# Nanobody mutations against a Dysgonomonas HD domain-containing protein

The target is an HD domain-containing protein from Dysgonomonas.

Target sequence: MIWQLTKDKSWASIERQFSWVAEMKYVEQHKIHHAEGNVAIHTQMVLEEILKLSSFQNLDEQDKEILWAAALMHDIEKRSSSVI

Starting nanobody, numbered sequentially rather than by an antibody scheme: QVQLVESGGGLVQAGGSLRLSCAASRSGLTVFLMGWYRQAPGKQRELVADISSTGNIKYADSVKGRFTIARDNAKNTAYLQMNSLKPEDTAVYYCNALILSDYVQELWGQGTQVTVSS

Computed backbone of the complex, before any changes:
Amino acid sequence: MIWQLTKDKSWASIERQFSWVAEMKYVEQHKIHHAEGNVAIHTQMVLEEILKLSSFQNLDEQDKEILWAAALMHDIEKRSSSVI
Amino acid sequence: QVQLVESGGGLVQAGGSLRLSCAASRSGLTVFLMGWYRQAPGKQRELVADISSTGNIKYADSVKGRFTIARDNAKNTAYLQMNSLKPEDTAVYYCNALILSDYVQELWGQGTQVTVSS
């Protein structure tokens, strides 16, 4: 039995499940990262990129779930900084 | 920007021991996986051992019972204790890490030579 944040990991689904995911599109990225536009776009790109890493694919299923969740949440700190 | 700083290695007689270290060069990172691969001349690079942030460990069959991997999450450092070394353990050992900063990255160290003489 493994822990997972959610079963349905599509962006549309996690926006519905988590208000803090839905709010990401209103958070401006740091100037260096403006090419991505906002935190939601950046986060989606990060989640897509981890699927391409062989070291991610070789993780045990529990570790895959933990890394995916950590990547989804990695910009929570940026939300606080951007608001201030 | 982030580098893996490797230490340890060298020449040792069969039956001896060595300890490898690998540290991520920056604090404030989440390091999901750290480990070592090795490559002997004329052979493919192979996993030796790795350890995840949750403590899940994998070893190559050829090193089980002889090598022990551990990590210090506060220092973002992994250690590979290599005991009962054999000549067939002779290889370049490469530290490998999977980290999260602004991006998820796979990093490789420069490699360290381990030579086991008969």
């Amino acid at each position: 039995m493994i822990w997972q944040l959610t079963k349905d990991k599509s962006w549309a689904s996690i926006e519905r499940q988590f208000s803090w995911v839905a709010e990401m599109k209103y958070v401006e990225q740091h100037k260096i990262h403006h090419a991505e536009g906002n935190v939601a776009i950046h986060t989606q790109m990060v989640l897509e990129e981890i699927l391409k890493l062989s070291s991610f694919q070789n993780l045990d299923e529990q570790d895959k779930e933990i890394l995916w969740a950590a990547a989804l949440m990695h910009d929570i700190e940026k939300r606080s900084s951007s608001v201030i | 920007q982030v580098q893996l700083v490797e230490s340890g290695g060298g020449l040792v007689q069969a039956g001896g021991s060595l300890r490898l270290s690998c540290a991520a060069s920056r604090s404030g990172l989440t390091v999901f996986l750290m480990g070592w691969y090795r490559q002997a001349p004329g052979k493919q690079r192979e996993l030796v051992a790795d350890i995840s942030s949750t403590g899940n460990i994998k070893y190559a069959d050829s090193v089980k019972g002889r090598f022990t991997i551990a990590r210090d999450n506060a220092k973002n450092t992994a250690y590979l204790q290599m005991n009962s070394l054999k000549p067939e353990d002779t290889a370049v050992y490469y530290c490998n890490a999977l980290i999260l900063s602004d991006y998820v990255q796979e990093l490789w160290g420069q490699g360290t030579q381990v030579t086991v003489s008969s």

Every structure and binding effect described here is a computer prediction, not a measurement.

## Trial 1

What happens when the binder's CDR3 takes Tyr103→Trp?

Predicted affinity increases, and this design becomes the parent, the one on which further mutations are made. Tyr103 packs against the target's His42, whereas tryptophan also reaches its His34, Met45, Val46 and Glu49. The neighboring binder residue Val104 gains contact with target Val46 and Glu49. The larger ring probably helps by covering more of this partly nonpolar helix face.

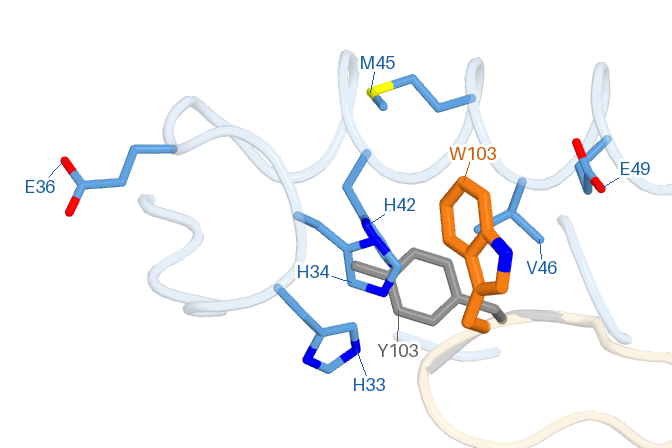
Tyr103→Trp, with the old side chain in gray, the new one in orange, and target residues including His42, Met45 and Val46 in blue. Throughout, dashed lines are the polar contacts of just the one model drawn; the text counts only contacts that most of the models share.

## Trial 2

How does Phe32→Arg in CDR1 affect the complex?

It is predicted to destabilize the complex severely, so the parent keeps phenylalanine. Phe32 lies against the target's Ile66, Leu67 and Ala70, while the mutant cannot be placed reliably. A likely reason is that this hydrophobic patch offers nothing to compensate for burying arginine's charge.

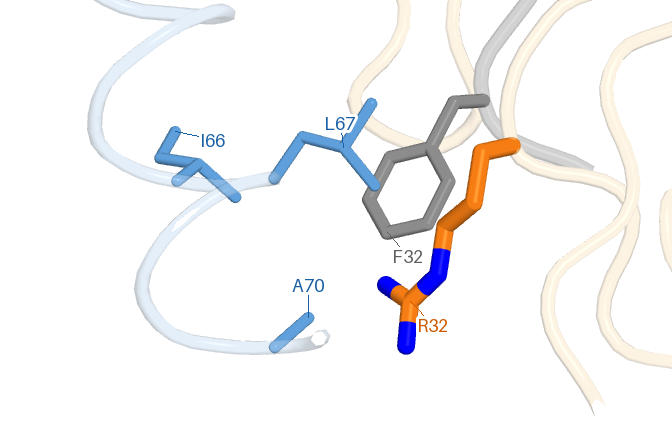
Phe32→Arg beside target Ile66, Leu67 and Ala70.

## Trial 3

What does Ser101→Tyr do in CDR3?

The mutant comes out behind in the prediction and is dropped. Serine and tyrosine both only graze the target's His74, so the ring adds bulk without useful packing. Elsewhere, binder Val104 loses contact with target Val46 and Glu49, which suggests an indirect cost through the shape of the loop.

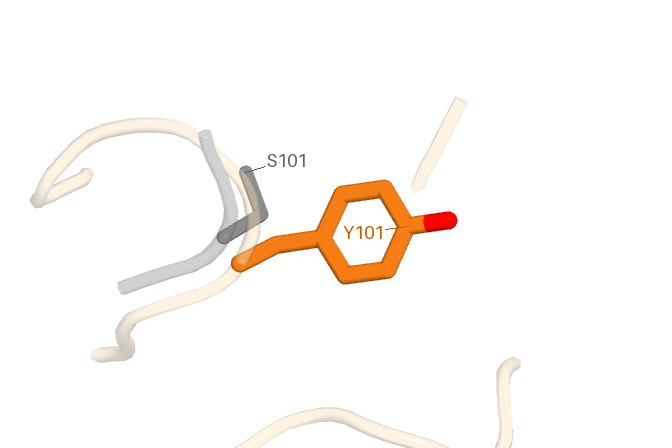
Ser101→Tyr, with no target residue near enough to be drawn.

## Trial 4

How does the binder fare with Ser52→His in CDR2 plus Trp103→Asn, Val104→Leu and Glu106→Leu in CDR3?

Predicted affinity is far lower, and none of these mutations is kept. In the parent, Trp103 and Val104 cover the target helix around Val46 and Glu49, while Ser52 and Glu106 hydrogen-bond to target Asp63 and Ser55, respectively. The mutant has no dependable bound structure. Losing the tryptophan's broad surface is a plausible cost, but the blame cannot be assigned to one mutation.

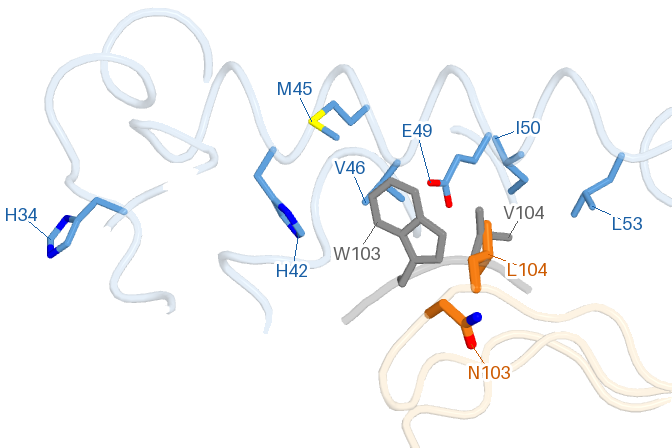
Val104→Leu and Trp103→Asn near target His42, Val46, Ile50 and Leu53.

## Trial 5

What is the effect of Ser52→His alone?

Predicted affinity decreases, so serine stays. Histidine preserves this CDR2 position's hydrogen bond to the target's Asp63 and adds packing against that residue and Leu59. These contacts do not explain the decline, although a ring may fit awkwardly where a small hydroxyl group sat. The loss is milder than in trial 4, suggesting that the CDR3 mutations added to the damage there.

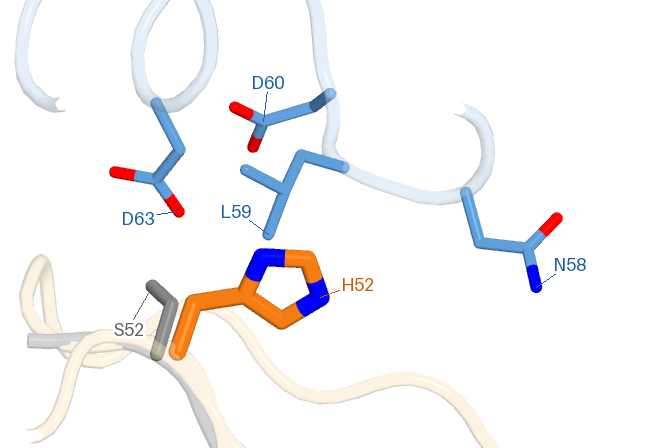
Ser52→His among target Asn58, Leu59, Asp60 and Asp63.

## Trial 6

What follows from Leu98→Phe in CDR3?

The design falls far behind the parent in the prediction and is discarded. Leu98 nestles against the target's Ser55, Phe56 and Leu67, but with phenylalanine no trustworthy binding arrangement emerges. Both side chains are hydrophobic, so the problem is probably shape: a flat, rigid ring may not fit the space that a branched leucine fills.

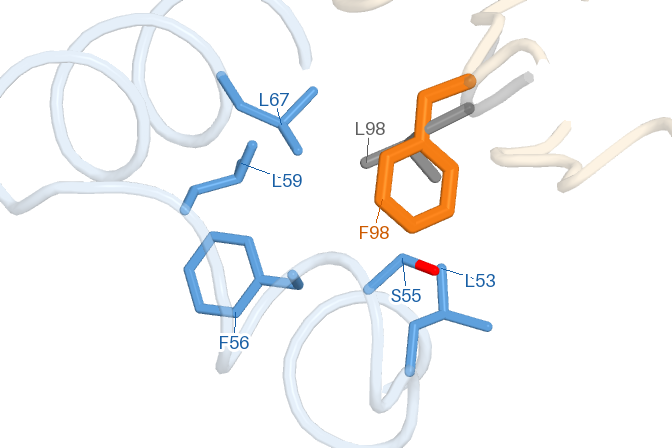
Leu98→Phe with target Ser55, Phe56, Leu59 and Leu67.

## Trial 7

How does Phe32→His in CDR1 compare with the parent?

Predicted affinity is higher, and His32 joins Trp103 in the new parent. Phenylalanine touches the target's Ile66, Leu67 and Ala70, whereas histidine retains only Leu67. Binder Leu100 also shifts, gaining target Leu67 and losing His74. Less packing at position 32 is no obvious explanation for a gain, though the smaller ring may let CDR3 settle more comfortably.

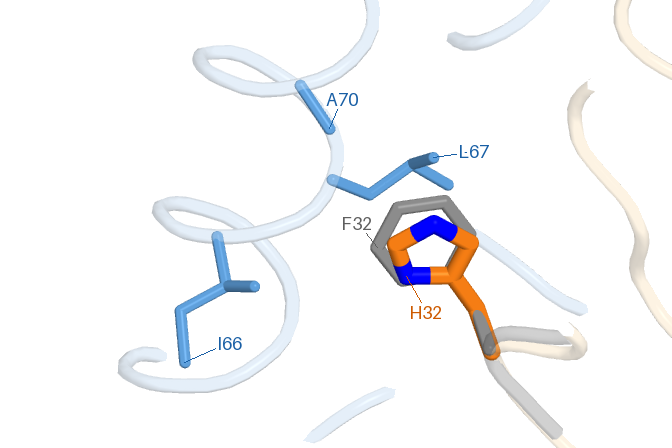
Phe32→His facing target Ile66, Leu67 and Ala70.

## Trial 8

What comes of combining Ser52→Pro and Lys58→Leu in CDR2 with Leu100→His and Trp103→Tyr in CDR3?

The combination is predicted to destabilize the complex, and the parent stands. The CDR2 replacements lose hydrogen bonds to the target's Asp63 and Asn58 backbone, and binder Thr54 and Asn56 lose bonds to target Asp63 and Asp60. His100 trades target Leu67 and Ala70 for His74, while Tyr103 bonds to target His34 but leaves Val46 and Glu49.

Binder Thr30 gains a hydrogen bond to target His74, apparently too little to offset the thinner CDR2 network and altered packing. The individual effects cannot be separated.

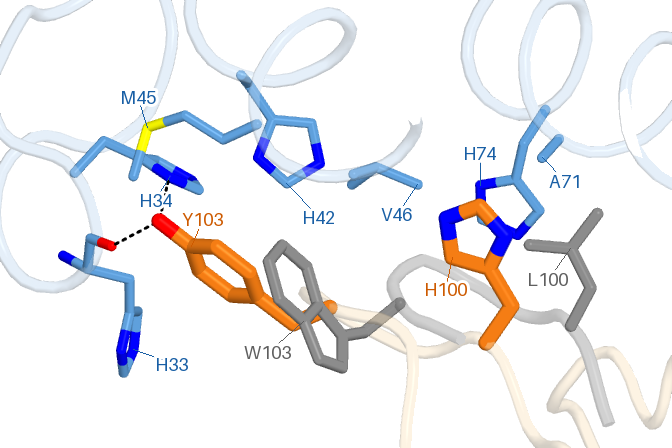
Trp103→Tyr and Leu100→His near target His34, His42, Ala71 and His74.

## Trial 9

Where does Asn56→Ser in CDR2 leave the design?

Predicted affinity is about the same, and the parent retains asparagine. Asn56 hydrogen-bonds to the target's Asp60 and Asp63, while the shorter serine reaches only Asp60. The bond from this position to Asp63 appears dispensable, perhaps because other CDR2 residues also engage that carboxylate.

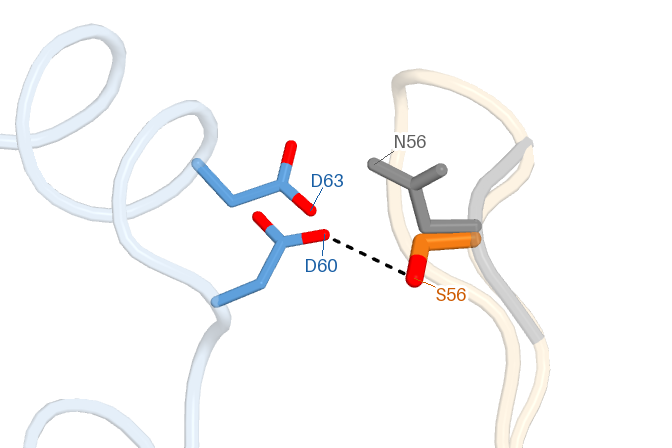
Asn56→Ser next to target Asp60 and Asp63.

## Trial 10

What is the joint effect of His32→Tyr in CDR1, Ser53→Arg in CDR2, and Asn96→Lys and Trp103→Arg in CDR3?

This design comes out ahead in the prediction, and all four mutations pass into the parent. Tyr32 keeps histidine's contact with the target's Leu67. Arg53 just brushes target Asp63, where serine had no steady contact. Lys96 hydrogen-bonds to target Ser55, which asparagine hardly reached, and Arg103 exchanges broad packing for a salt bridge with target Glu49.

Binder Thr54 and Asn56 also gain contacts with target Asp63 and Asp60. Better polar pairing may account for the gain, but no single mutation can take the credit.

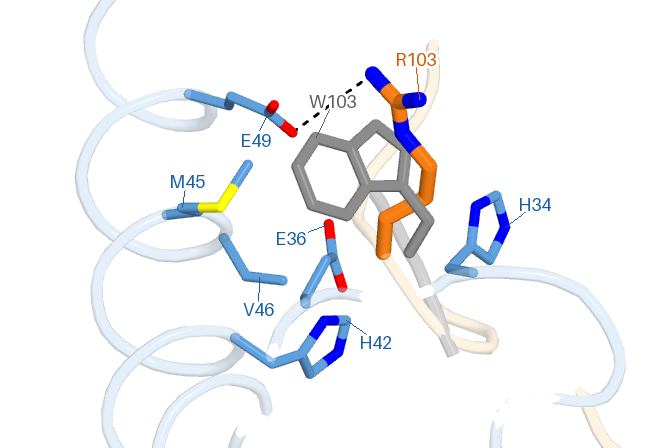
Trp103→Arg with target His42, Met45, Val46 and Glu49.

## Trial 11

What happens when Arg103→Trp restores the earlier CDR3 residue?

The two designs are roughly level in the prediction, so arginine remains. Tryptophan gives up the salt bridge to the target's Glu49 and instead packs against that residue, His33, His42, Met45 and Val46. Charge pairing and broad packing seem similarly useful here. The gain in trial 10 therefore probably comes from one or more of its other three mutations.

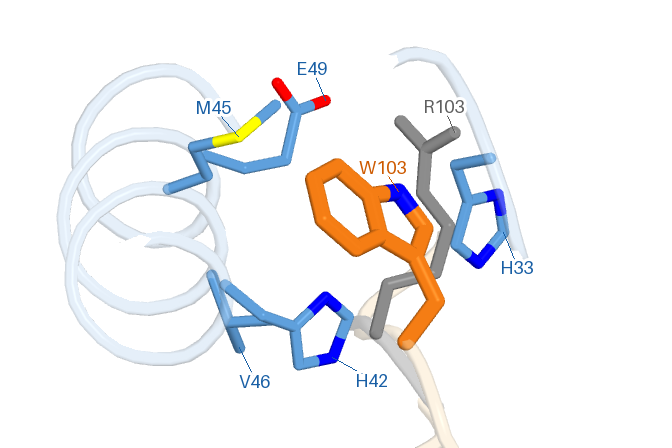
Arg103→Trp beside target His33, His42, Met45, Val46 and Glu49.

## Trial 12

How does the complex respond to Tyr32→Gly and Leu33→Ile in CDR1, Thr54→Asn in CDR2 and Leu100→Phe in CDR3?

Predicted affinity decreases sharply, and the set is rejected. In the parent, Tyr32 rests on target Leu67, Leu33 on target Ser55 and Leu59, and Leu100 on target Ala70, Ala71 and His74, while Thr54 bonds to target Asp63. The mutant's placement is too uncertain to read contacts from. Removing one ring and adding another may leave both a gap and a crowded spot along the same helix, but the cause is not isolated.

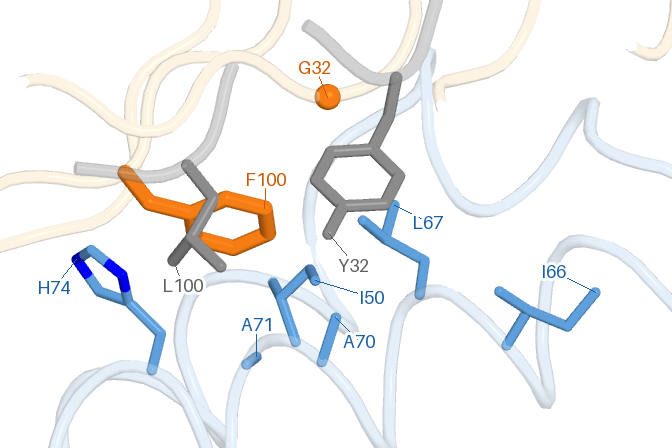
Leu100→Phe and Tyr32→Gly near target Leu67, Ala70, Ala71 and His74.

## Trial 13

What does Leu100→Arg do in CDR3?

It is predicted to destabilize the complex greatly, so leucine is kept. Leu100 covers the target's Ala70, Ala71 and His74, whereas arginine lies against its Leu67 and Ala70. In CDR2, Ser52 and Thr54 lose their hydrogen bonds to target Asp63, although Arg53 gains a salt bridge to it. A long, charged side chain probably suits the alanine surface poorly, with effects that spread across the interface.

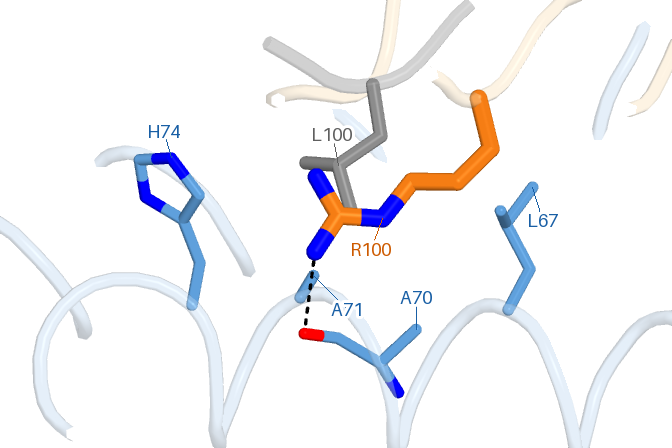
Leu100→Arg against target Leu67, Ala70, Ala71 and His74.

## Trial 14

What results from Arg53→Ile in CDR2 together with Lys96→Asn, Arg103→Pro and Gln105→Glu in CDR3?

Predicted affinity is much lower, leaving the parent unchanged. The mutations remove the lysine that bonds to target Ser55 and the arginine that pairs with target Glu49, while the binder's Arg53 and Gln105 had only glancing contacts. No convincing complex is modelled. Proline may distort CDR3, and losing positive charge may be costly near an acidic surface, but this trial cannot distinguish these causes.

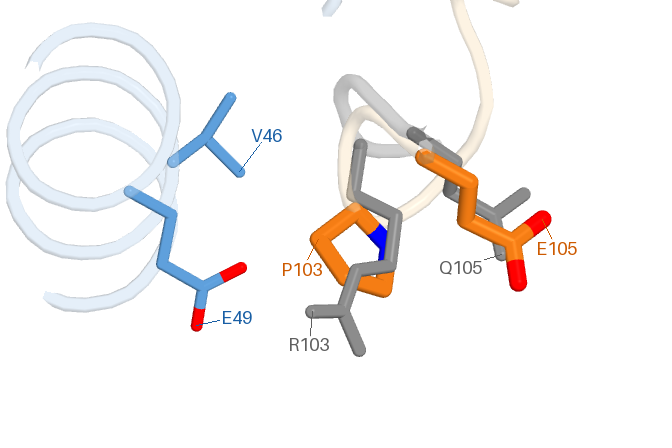
Arg103→Pro and Gln105→Glu with target Val46 and Glu49.

## Trial 15

How does Ser52→Met fare in CDR2?

It comes out far behind in the prediction and is not carried forward. Methionine packs against the target's Leu59 and Asp63 but loses serine's hydrogen bond to the latter. Binder Thr54 and Asn56 lose contacts with target Asp63 and Asp60 as well. Since histidine kept the bond and still fell behind, this position probably needs small size as well as polarity.

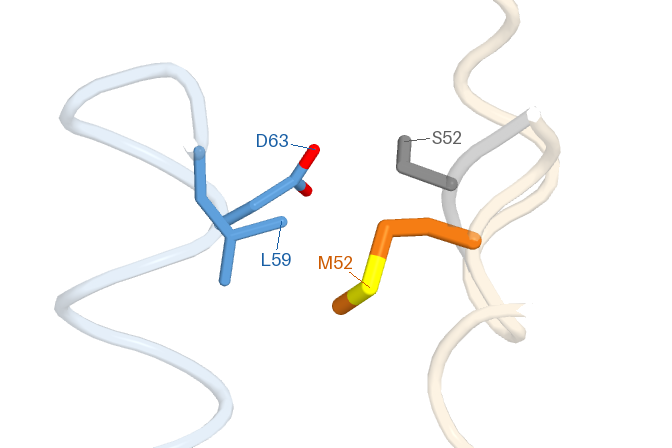
Ser52→Met beside target Leu59 and Asp63.

## Trial 16

What does Asn56→Ser do in the current parent?

Predicted affinity again shows little change, and Asn56 stays. Serine holds the hydrogen bond to the target's Asp60, giving up packing on that residue and the bond to Asp63. The same result in two parents suggests that a short polar side chain reaching Asp60 is enough at this CDR2 position.

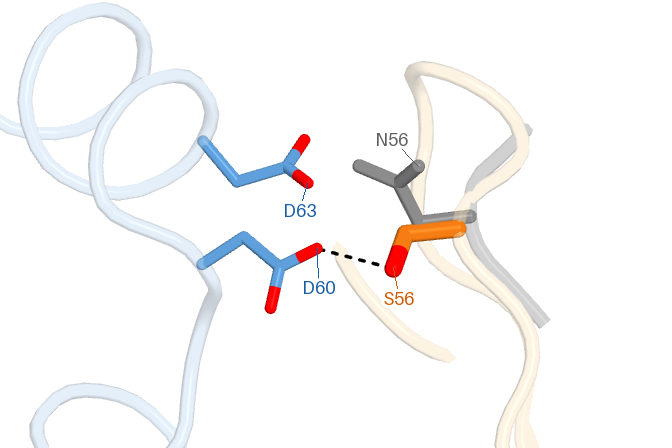
Asn56→Ser facing target Asp60 and Asp63.

## Trial 17

What is the effect of Thr54→Ile in CDR2?

The prediction is essentially a tie, so threonine is retained. Thr54 hydrogen-bonds to the target's Asp63 through both backbone and side chain, while isoleucine simply packs against target Gln62 and Asp63. The packing may compensate, or those bonds may contribute little. Either way, lost Thr54 bonds alone are unlikely to explain trials 13 and 15.

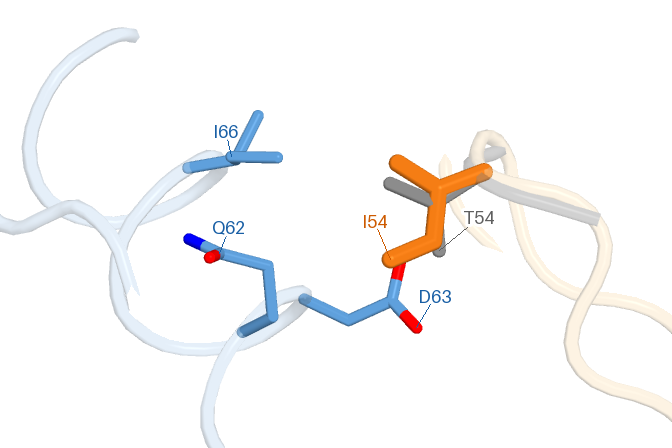
Thr54→Ile near target Gln62, Asp63 and Ile66.

## Trial 18

What happens with Glu106→Trp in CDR3?

Predicted affinity decreases steeply, and the parent keeps glutamate. Glu106 hydrogen-bonds to the side chains and backbone of the target's Ser54 and Ser55. Tryptophan preserves the packing on target Leu53 and Ser55 but makes none of those bonds. The nanobody also shifts, and its Ser52 and Thr54 lose their bonds to target Asp63. The carboxylate probably anchors the binder by accepting hydrogen bonds, a role that an indole ring cannot fill.

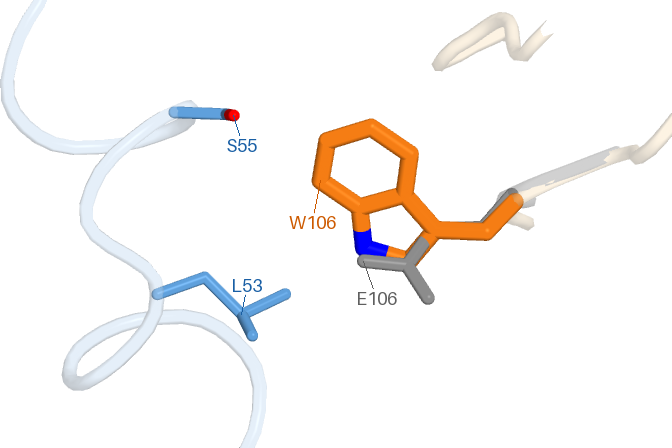
Glu106→Trp beside target Leu53 and Ser55, with the old binder laid onto the new pose.

## What this target wants from a binder

The best design is the one from trial 10, which comes out far ahead of the start in the prediction. It differs from the start by Phe32→Tyr, Ser53→Arg, Asn96→Lys and Tyr103→Arg, and its interface is modelled with moderate confidence.

Final sequence: QVQLVESGGGLVQAGGSLRLSCAASRSGLTVYLMGWYRQAPGKQRELVADISRTGNIKYADSVKGRFTIARDNAKNTAYLQMNSLKPEDTAVYYCKALILSDRVQELWGQGTQVTVSS

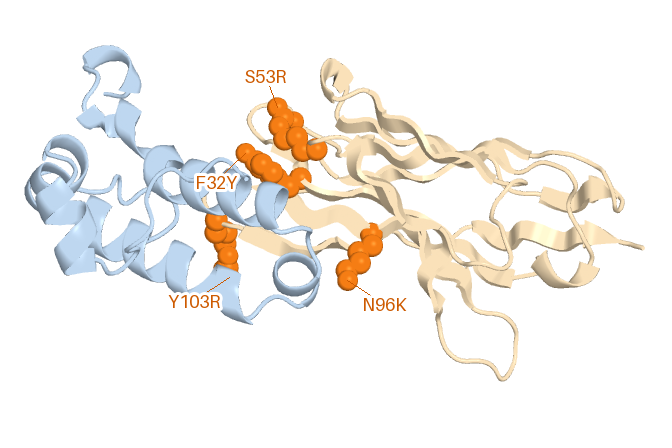
The final complex, with the target in pale blue, the binder in pale orange and side chains that differ from the start as orange spheres.

The predictions favor an aliphatic center, with binder Leu33, Leu98, Leu100 and Val104 covering the target's Ile50, Leu53, Leu59, Leu67, Ala70 and Ala71. Beside it, binder position 32 suits a ring: histidine comes out ahead of phenylalanine, and tyrosine appears in the best design without being tested alone. Position 103 can use either tryptophan for broad packing or arginine to pair with target Glu49.

Around that center, they favor a small hydrogen-bonding Ser52 facing target Asp63, and Glu106 facing target Ser54 and Ser55. Lys96 also bonds to target Ser55, though its own contribution, like that of Arg53, is unresolved. Binder positions 54 and 56 are more forgiving, accepting isoleucine and serine, respectively.

The predictions disfavor arginine at binder positions 32 and 100, larger side chains at 52, phenylalanine at 98, tyrosine at 101 and tryptophan at 106. Added bulk is favored where there is surface to cover, as at 103, and is best avoided where a smaller residue already fits or a polar anchor would be lost.